Side-chain changes in a nanobody against a bacterial CYTH domain protein

The target was a bacterial CYTH domain-containing protein, and the sequence used may represent a single domain of it. The binder was a nanobody (VHH) of 120 residues.

Target sequence: MSNIEYEAKIYDVIPADIVAKLARLGAKEIGSYNFRRYVFDTIPATPNRWVRLRSDGQHATLTVKEITAEAIDGTHEWEVEVSDLETTLEILAKIGIKPRGYQENKRQEYNLGGVQVVIDYWPKLKPYIEIEGNSAKEVINTAKLLGYAEDDLTTKNTTELYQDIGIDIEKMLELTFNSVVEDRMFT

Starting nanobody: DVQLVESGGGLVQPGGSLRLSCAASGFTFSSYYMGWFRQAPGKEREFIGSIHPGGLFIFYAVSEKGRFTISRDNSKNTLYLQMNSLRPEDTAVYYCAAAKGPSRSSVEYWGQGTLVTVSS

The two are predicted to dock like this:
């Protein structure tokens, strides 16, 4: 069964301001994470669908993501927790699914009245928040509580945000914070 | 002590082939991503490719697609680079690298390099 995500982003925020607003609104701090992930194409490769094997150091997940529309409810996700990231990587490789890339990001996670609010950091991008709720209305209302208008919301995924700054992350083997010099020679 | 020792460099004519080796010692070779880099005079060090600790997959730089093949033999603690159809612009010092993870920033050990010159 596919899981519909109700989510939107507000790009180019000041994290300290967002944290202060969340505190004033009584949000619960859930955690801070350093994510690393392997990214794979499906078989056959489908432009709007990809596979992610991600770890935060404690837990690992295997996920298929699929984009069906440019809307708050246009992203679908099938996700399971896996007990061991490296063994899962080896299983996928043995059945012919090899990674096309490796990526890092950082996340600060909050819960505001049952709505997930995260501050995401990605190499070369300005920080953004992502709001994920149980309906499009809930996402929009949460943005308003944080001082944003509906027009400030975008349904662009992270790949599209990179495209806006001239970076095609689907062609990058490596997207990490410690890349002092950007290397555009990926396979 | 950790050592990465590249060998097999030399002078080769355009269109020729060359096989580089990197002999590793002083660490658990089979637990490391192994990679090749090169540096031409006056240029930044350039990624060529890297291979998973168990050899399950290989990442190649776009510019090396189809001409270069990376392999490893964990029983001999040795990394290889097979270079075919060599061009003058492949002239560089070639470096072996060992990394604990897939990121270039995870490189813990570098070799001293072996010179490859492609010239008539």
């Amino acid at each position: 069964m596919s899981n519909i995500e109700y989510e939107a982003k507000i790009y180019d925020v000041i994290p300290a301001d967002i944290v202060a607003k969340l505190a004033r609104l009584g949000a619960k701090e859930i955690g801070s994470y350093n994510f690393r992930r392997y990214v794979f194409d499906t078989i056959p490769a489908t432009p709007n669908r990809w596979v992610r094997l991600r770890s935060d150091g404690q837990h690992a997940t295997l996920t298929v993501k699929e984009i069906t529309a440019e809307a708050i409810d246009g992203t679908h996700e099938w996700e399971v927790e896996v007990s061991d990231l490296e063994t899962t990587l080896e299983i996928l490789a043995k059945i012919g699914i090899k990674p096309r890339g490796y990526q890092e990001n950082k996340r600060q996670e909050y819960n505001l009245g049952g709505v997930q609010v995260v501050i995401d950091y990605w190499p070369k991008l300005k920080p953004y928040i992502e709001i994920e709720g149980n309906s499009a209305k809930e996402v929009i209302n949460t943005a308003k509580l944080l001082g944003y208008a509906e027009d400030d919301l975008t349904t662009k995924n992270t790949t599209e945000l990179y495209q806006d700054i001239g970076i095609d992350i689907e062609k990058m083997l490596e997207l990490t914070f410690n890349s002092v010099v950007e290397d555009r020679m990926f396979t | 002590d950790v050592q990465l020792v590249e060998s097999g460099g030399g002078l080769v004519q355009p269109g020729g082939s060359l096989r580089l080796s990197c002999a590793a010692s002083g660490f658990t070779f089979s637990s490391y991503y192994m990679g090749w880099f090169r540096q031409a005079p006056g240029k930044e060090r350039e990624f060529i490719g890297s291979i998973h600790p168990g050899g399950l997959f290989i990442f190649y730089a776009v510019s090396e697609k189809g001409r270069f093949t990376i392999s490893r033999d964990n029983s001999k603690n040795t990394l290889y680079l097979q270079m075919n159809s060599l061009r003058p612009e492949d002239t560089a010092v070639y470096y072996c690298a060992a990394a604990k993870g897939p990121s270039r920033s995870s490189v813990e050990y570098w070799g001293q390099g072996t010179l490859v010159t492609v010239s008539s």

Residues are numbered sequentially along each chain, without an antibody scheme. The site on the target included a helix bearing Leu89, Glu90, Ala93 and Lys94, a loop with Lys98 and Pro99, the strand residues Tyr38 and Tyr102, and a stretch running from Leu173 toward the C-terminus. The nanobody's CDR2 faced the helix and loop, while CDR3 faced the tyrosines and the C-terminal stretch.

All structures and binding effects described here were computed, and none was measured. Each mutant was compared with the parent, meaning the best design up to that point.

The first mutation, S105R, replaced a CDR3 serine that rested against the target's Asn178. It was predicted to impair binding, so the starting design remained the parent. The mutant could not be placed reliably on the target, which left its contacts unknown. Arginine is far longer than serine and may have been harder to accommodate.

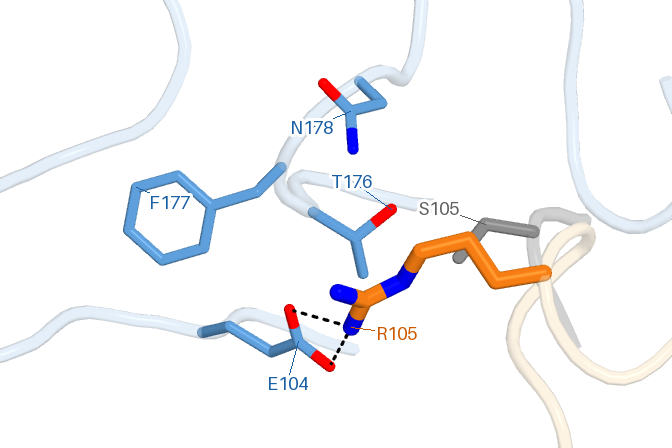
S105R near target Glu104, Thr176, Phe177 and Asn178, with the old side chain in gray, the new one in orange and target residues in blue. The close-ups each come from a single predicted structure, whose polar contacts are dashed; the text goes by what most predictions agree on, which may be fewer bonds.

In CDR2, Leu56 lay along the target helix, touching Glu90, Ala93 and Lys94. Its mutation to aspartate, L56D, was predicted to destabilize the complex severely and was dropped. No dependable binding geometry emerged. Leucine can cover alanine and the hydrocarbon stems of charged residues, and aspartate probably lost that cover while bringing a negative charge near Glu90.

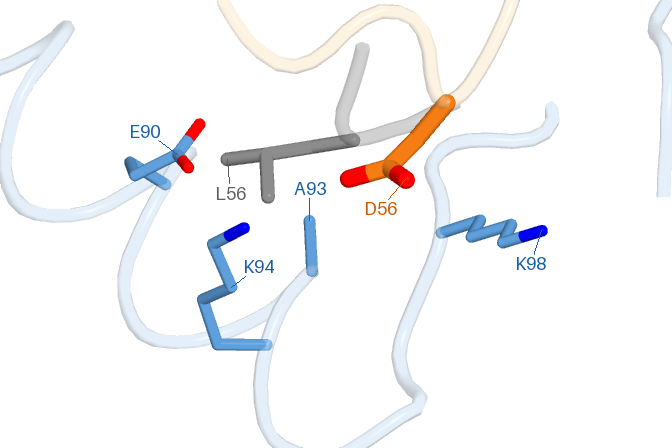
L56D beside target Glu90, Ala93, Lys94 and Lys98.

F59V shortened the CDR2 phenylalanine that sat against the target's Pro99. By the model, this mutant was much less likely to bind, and Phe59 stayed. The valine's position was uncertain. Aromatic rings stack well on proline, and a small branched side chain presumably could not reach the same surface.

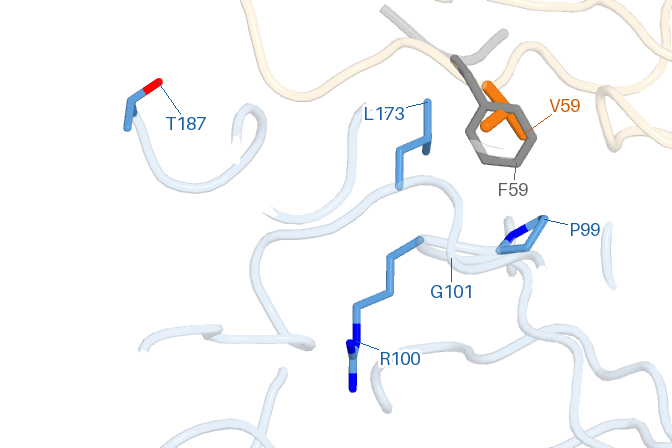
F59V with target Pro99, Arg100, Gly101, Leu173 and Thr187.

His52, also in CDR2, only grazed the target's Glu90, and H52F exchanged its ring for a nonpolar one. Predicted binding fell sharply, leaving the parent unchanged. The model settled on no clear arrangement, and so slight an original contact hardly explains the loss. Histidine's polar nitrogens or its compact shape may have mattered, perhaps by supporting the CDR2 loop.

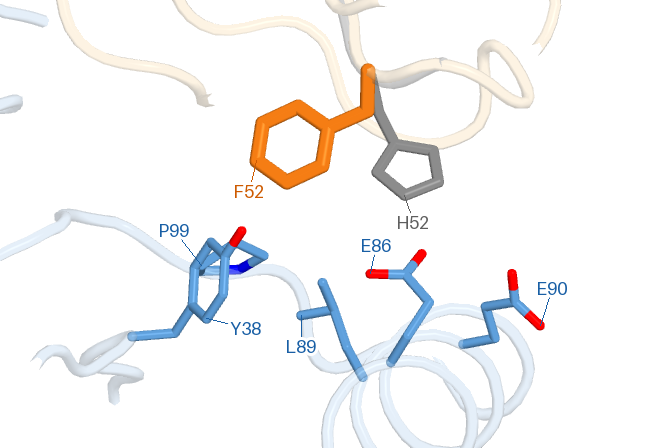
H52F overlaid on the parent's pose, with target Tyr38, Glu86, Leu89, Glu90 and Pro99.

P102K altered the CDR3 proline that nestled against the target's Tyr38 and Tyr102. The mutation was predicted to impair binding greatly and was not kept. There was no trustworthy structure to inspect. A flexible, charged lysine likely sacrificed both the fit between rings and the backbone restraint that proline supplies.

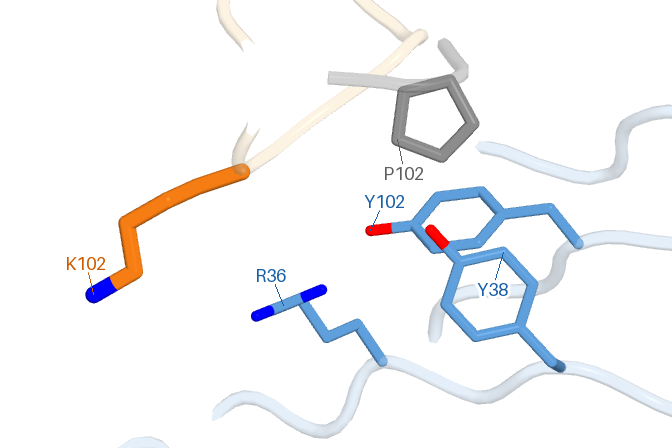
P102K overlaid on the parent's pose, with target Arg36, Tyr38 and Tyr102.

G54K added a side chain at a CDR2 glycine that had no consistent contact with the target. It was predicted to stabilize the complex, and this mutant became the parent. Lys54 lay against the target's Glu90 and formed a salt bridge with it. The gain probably came from reaching a nearby negative charge without giving up an existing contact.

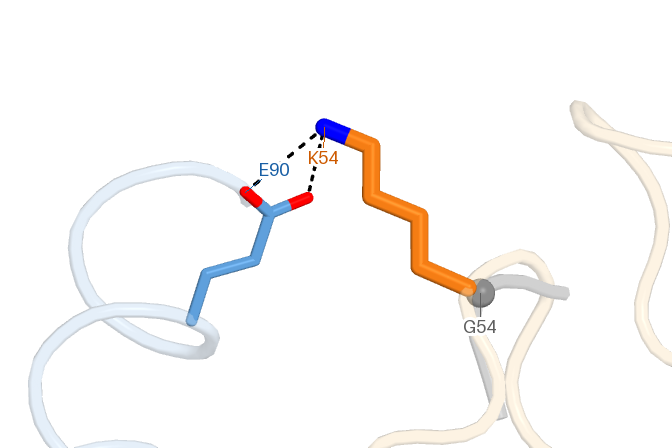
G54K and target Glu90.

On this background, F57L changed a CDR2 ring that contacted the target's Leu89, Lys98 and Pro99. The model judged the mutant far less likely to bind, so Phe57 was retained. How the mutant would dock was unresolved. Leucine is also hydrophobic, which suggests that this spot between helix and loop called for the size or flat face of a ring.

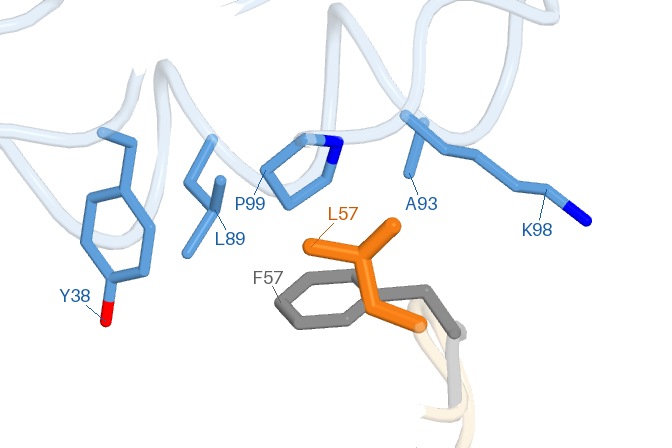
F57L overlaid on the parent's pose, with target Tyr38, Leu89, Ala93, Lys98 and Pro99.

L56K put a positive charge in place of the leucine that touched the target's Glu90, Ala93 and Lys94. A large destabilization was predicted, and the leucine stayed. The lysine could not be located with any certainty. Since both charges had now fared poorly here, the simplest inference was that the position depended on nonpolar contact, despite its charged neighbors.

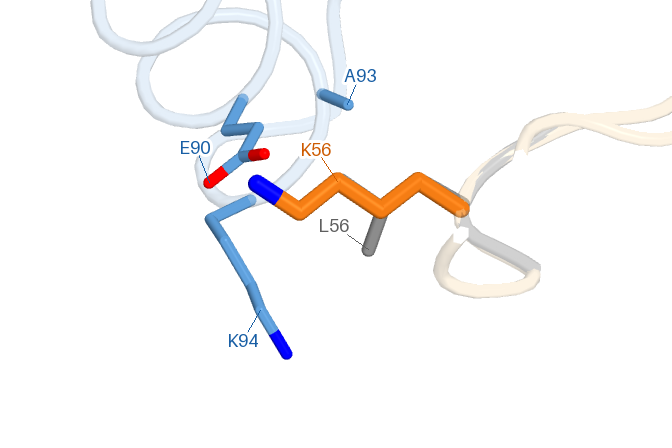
L56K overlaid on the parent's pose, with target Glu90, Ala93 and Lys94.

S105R was then made in the parent carrying Lys54, where Ser105 still touched the target's Asn178. This time predicted binding was essentially unchanged, and the parent was kept. The nanobody shifted on the target, with Arg105 also contacting Asn178. Arginine evidently offered no advantage, although the salt bridge from Lys54 may have made it easier to tolerate. The same mutation can have different effects in different backgrounds.

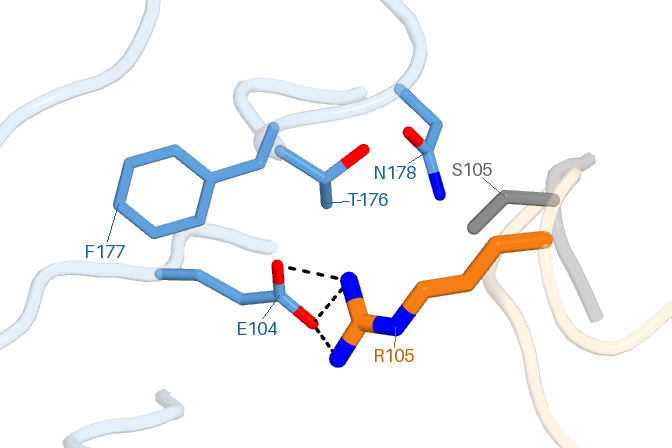
S105R with target Glu104, Thr176, Phe177 and Asn178.

H52K replaced the histidine that, in this parent, sat more fully against the target's Glu90. It was predicted to impair binding severely and was discarded. No reliable complex was obtained. A nearby glutamate was thus not enough to favor lysine, perhaps because position 52 needed histidine's particular shape and hydrogen-bonding groups.

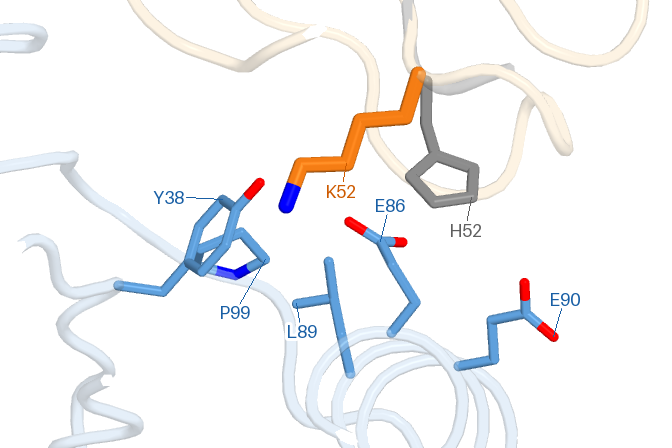
H52K overlaid on the parent's pose, with target Tyr38, Glu86, Leu89, Glu90 and Pro99.

R104V changed a CDR3 arginine that touched the target's Glu174 and Phe186, making both a salt bridge and a backbone hydrogen bond to Glu174. The mutant was more likely to bind, by the model, and G54K/R104V became the parent. The nanobody moved, and Val104 kept the backbone hydrogen bond while meeting the target's Val181. Compact hydrophobic contact may have outweighed the lost salt bridge, which required pinning down a long, flexible side chain.

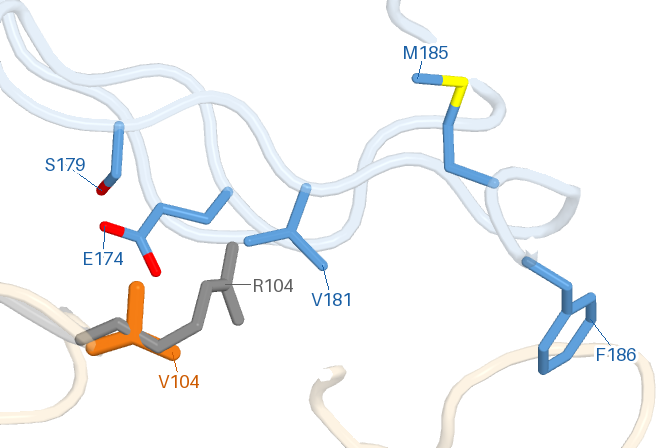
R104V with target Glu174, Ser179, Val181, Met185 and Phe186.

Ser105 now only brushed the target's Glu174, Asn178 and Ser179, and S105I made it larger and nonpolar. This was predicted to destabilize the complex strongly, so the serine remained. Ile105 leaned on the target's Ser179 in an altered binding orientation. That contact alone does not explain the loss, but taken with the arginine mutants, the result suggested that extra bulk brought no benefit in these polar surroundings.

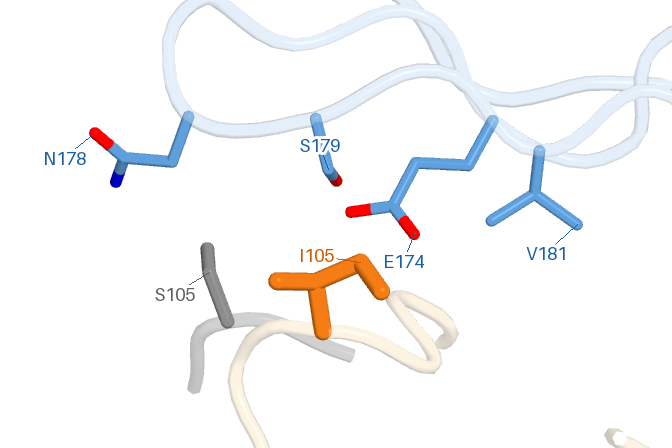
S105I with target Glu174, Asn178, Ser179 and Val181.

H52M substituted a flexible, uncharged chain for the histidine lying against the target's Glu90. Binding was predicted to suffer greatly, and the parent stood. The mutant's placement was again in doubt. Aromatic, cationic and flexible nonpolar replacements had all done poorly, consistent with a need for a small polar ring, although the contacts did not reveal its exact role.

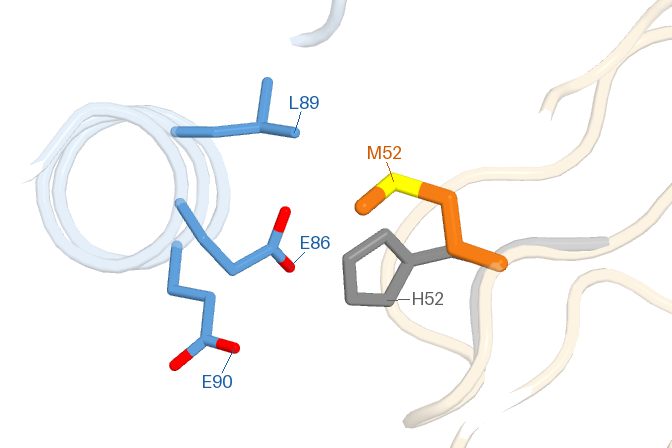
H52M overlaid on the parent's pose, with target Glu86, Leu89 and Glu90.

F57D exchanged the ring contacting the target's Leu89, Lys98 and Pro99 for a short acidic side chain. The model made this mutant much less likely to bind, and it was set aside. It yielded no credible bound structure. Any attraction to Lys98 apparently failed to make up for the ring, in agreement with the leucine mutant at this position.

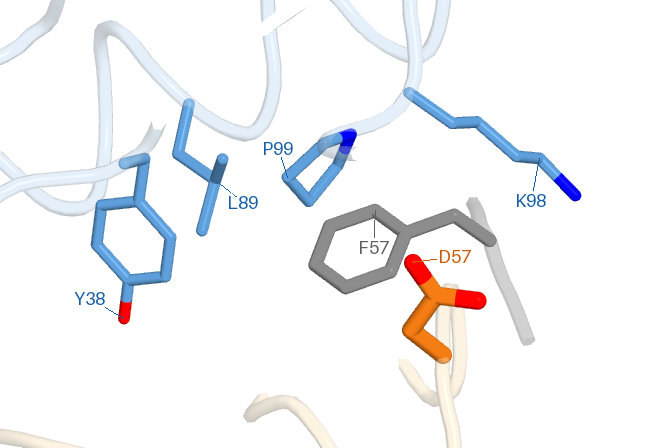
F57D with target Tyr38, Leu89, Lys98 and Pro99.

G101I placed a branched hydrophobic side chain at a CDR3 glycine that lacked any lasting target contact. It was predicted to improve binding greatly and was carried forward. Ile101 rested on the target's Tyr102. Elsewhere, the nanobody's Ser105 gained a hydrogen bond to target Ser179, and its framework Phe47 lost contact with target Leu173. Isoleucine probably covered exposed aromatic surface, and it may also have stiffened CDR3.

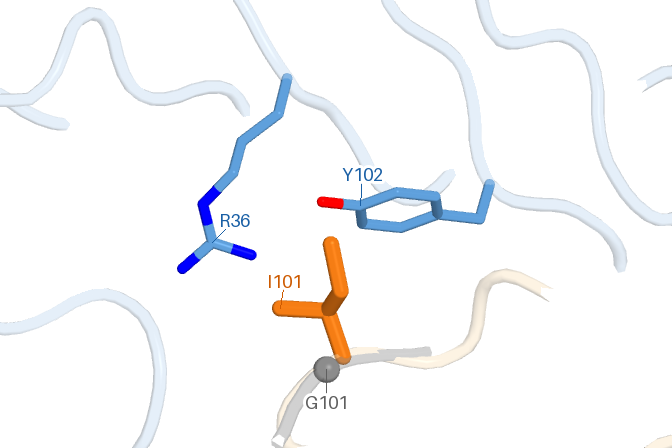
G101I with target Arg36 and Tyr102.

The best design overall was G54K/G101I/R104V. It was predicted to bind far better than the starting nanobody, and its interface was modelled with confidence.

Final nanobody: DVQLVESGGGLVQPGGSLRLSCAASGFTFSSYYMGWFRQAPGKEREFIGSIHPKGLFIFYAVSEKGRFTISRDNSKNTLYLQMNSLRPEDTAVYYCAAAKIPSVSSVEYWGQGTLVTVSS

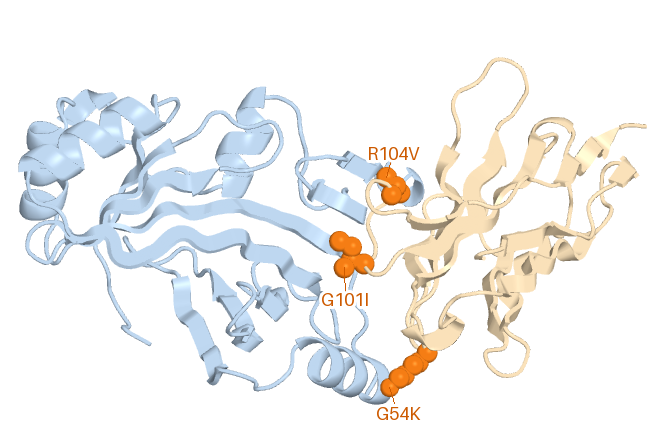
The whole final complex, with the target in pale blue, the nanobody in pale orange and the side chains changed by G54K/G101I/R104V as orange spheres.

For this target, the predictions favored a core of nonpolar and ring contacts. In CDR2, that meant Leu56 on the target helix and aromatic rings at 57 and 59 around target Pro99, with His52 and a lysine at 54 meeting target Glu90. In CDR3, it meant Ile101 and Pro102 against the target's tyrosine patch, a compact hydrophobic residue at 104 beside target Val181, and a small polar residue at 105 near target Asn178 and Ser179.

Other contacts appeared in the final model but were not tested by mutation. The nanobody's Tyr33 and Ser103 hydrogen-bonded to target Tyr38 and Glu174, respectively. Its framework residues Glu46, Ala61 and Ser63 engaged target Arg184, and Phe47 touched target Val181.

The predictions argued against putting a charge at nanobody positions 56 or 102, removing the rings at 57 or 59, replacing His52, or adding bulk at 105. They favored keeping that core intact, giving the glycines beside it side chains matched to the neighboring target surface, and preserving the backbone hydrogen bond from position 104 to target Glu174.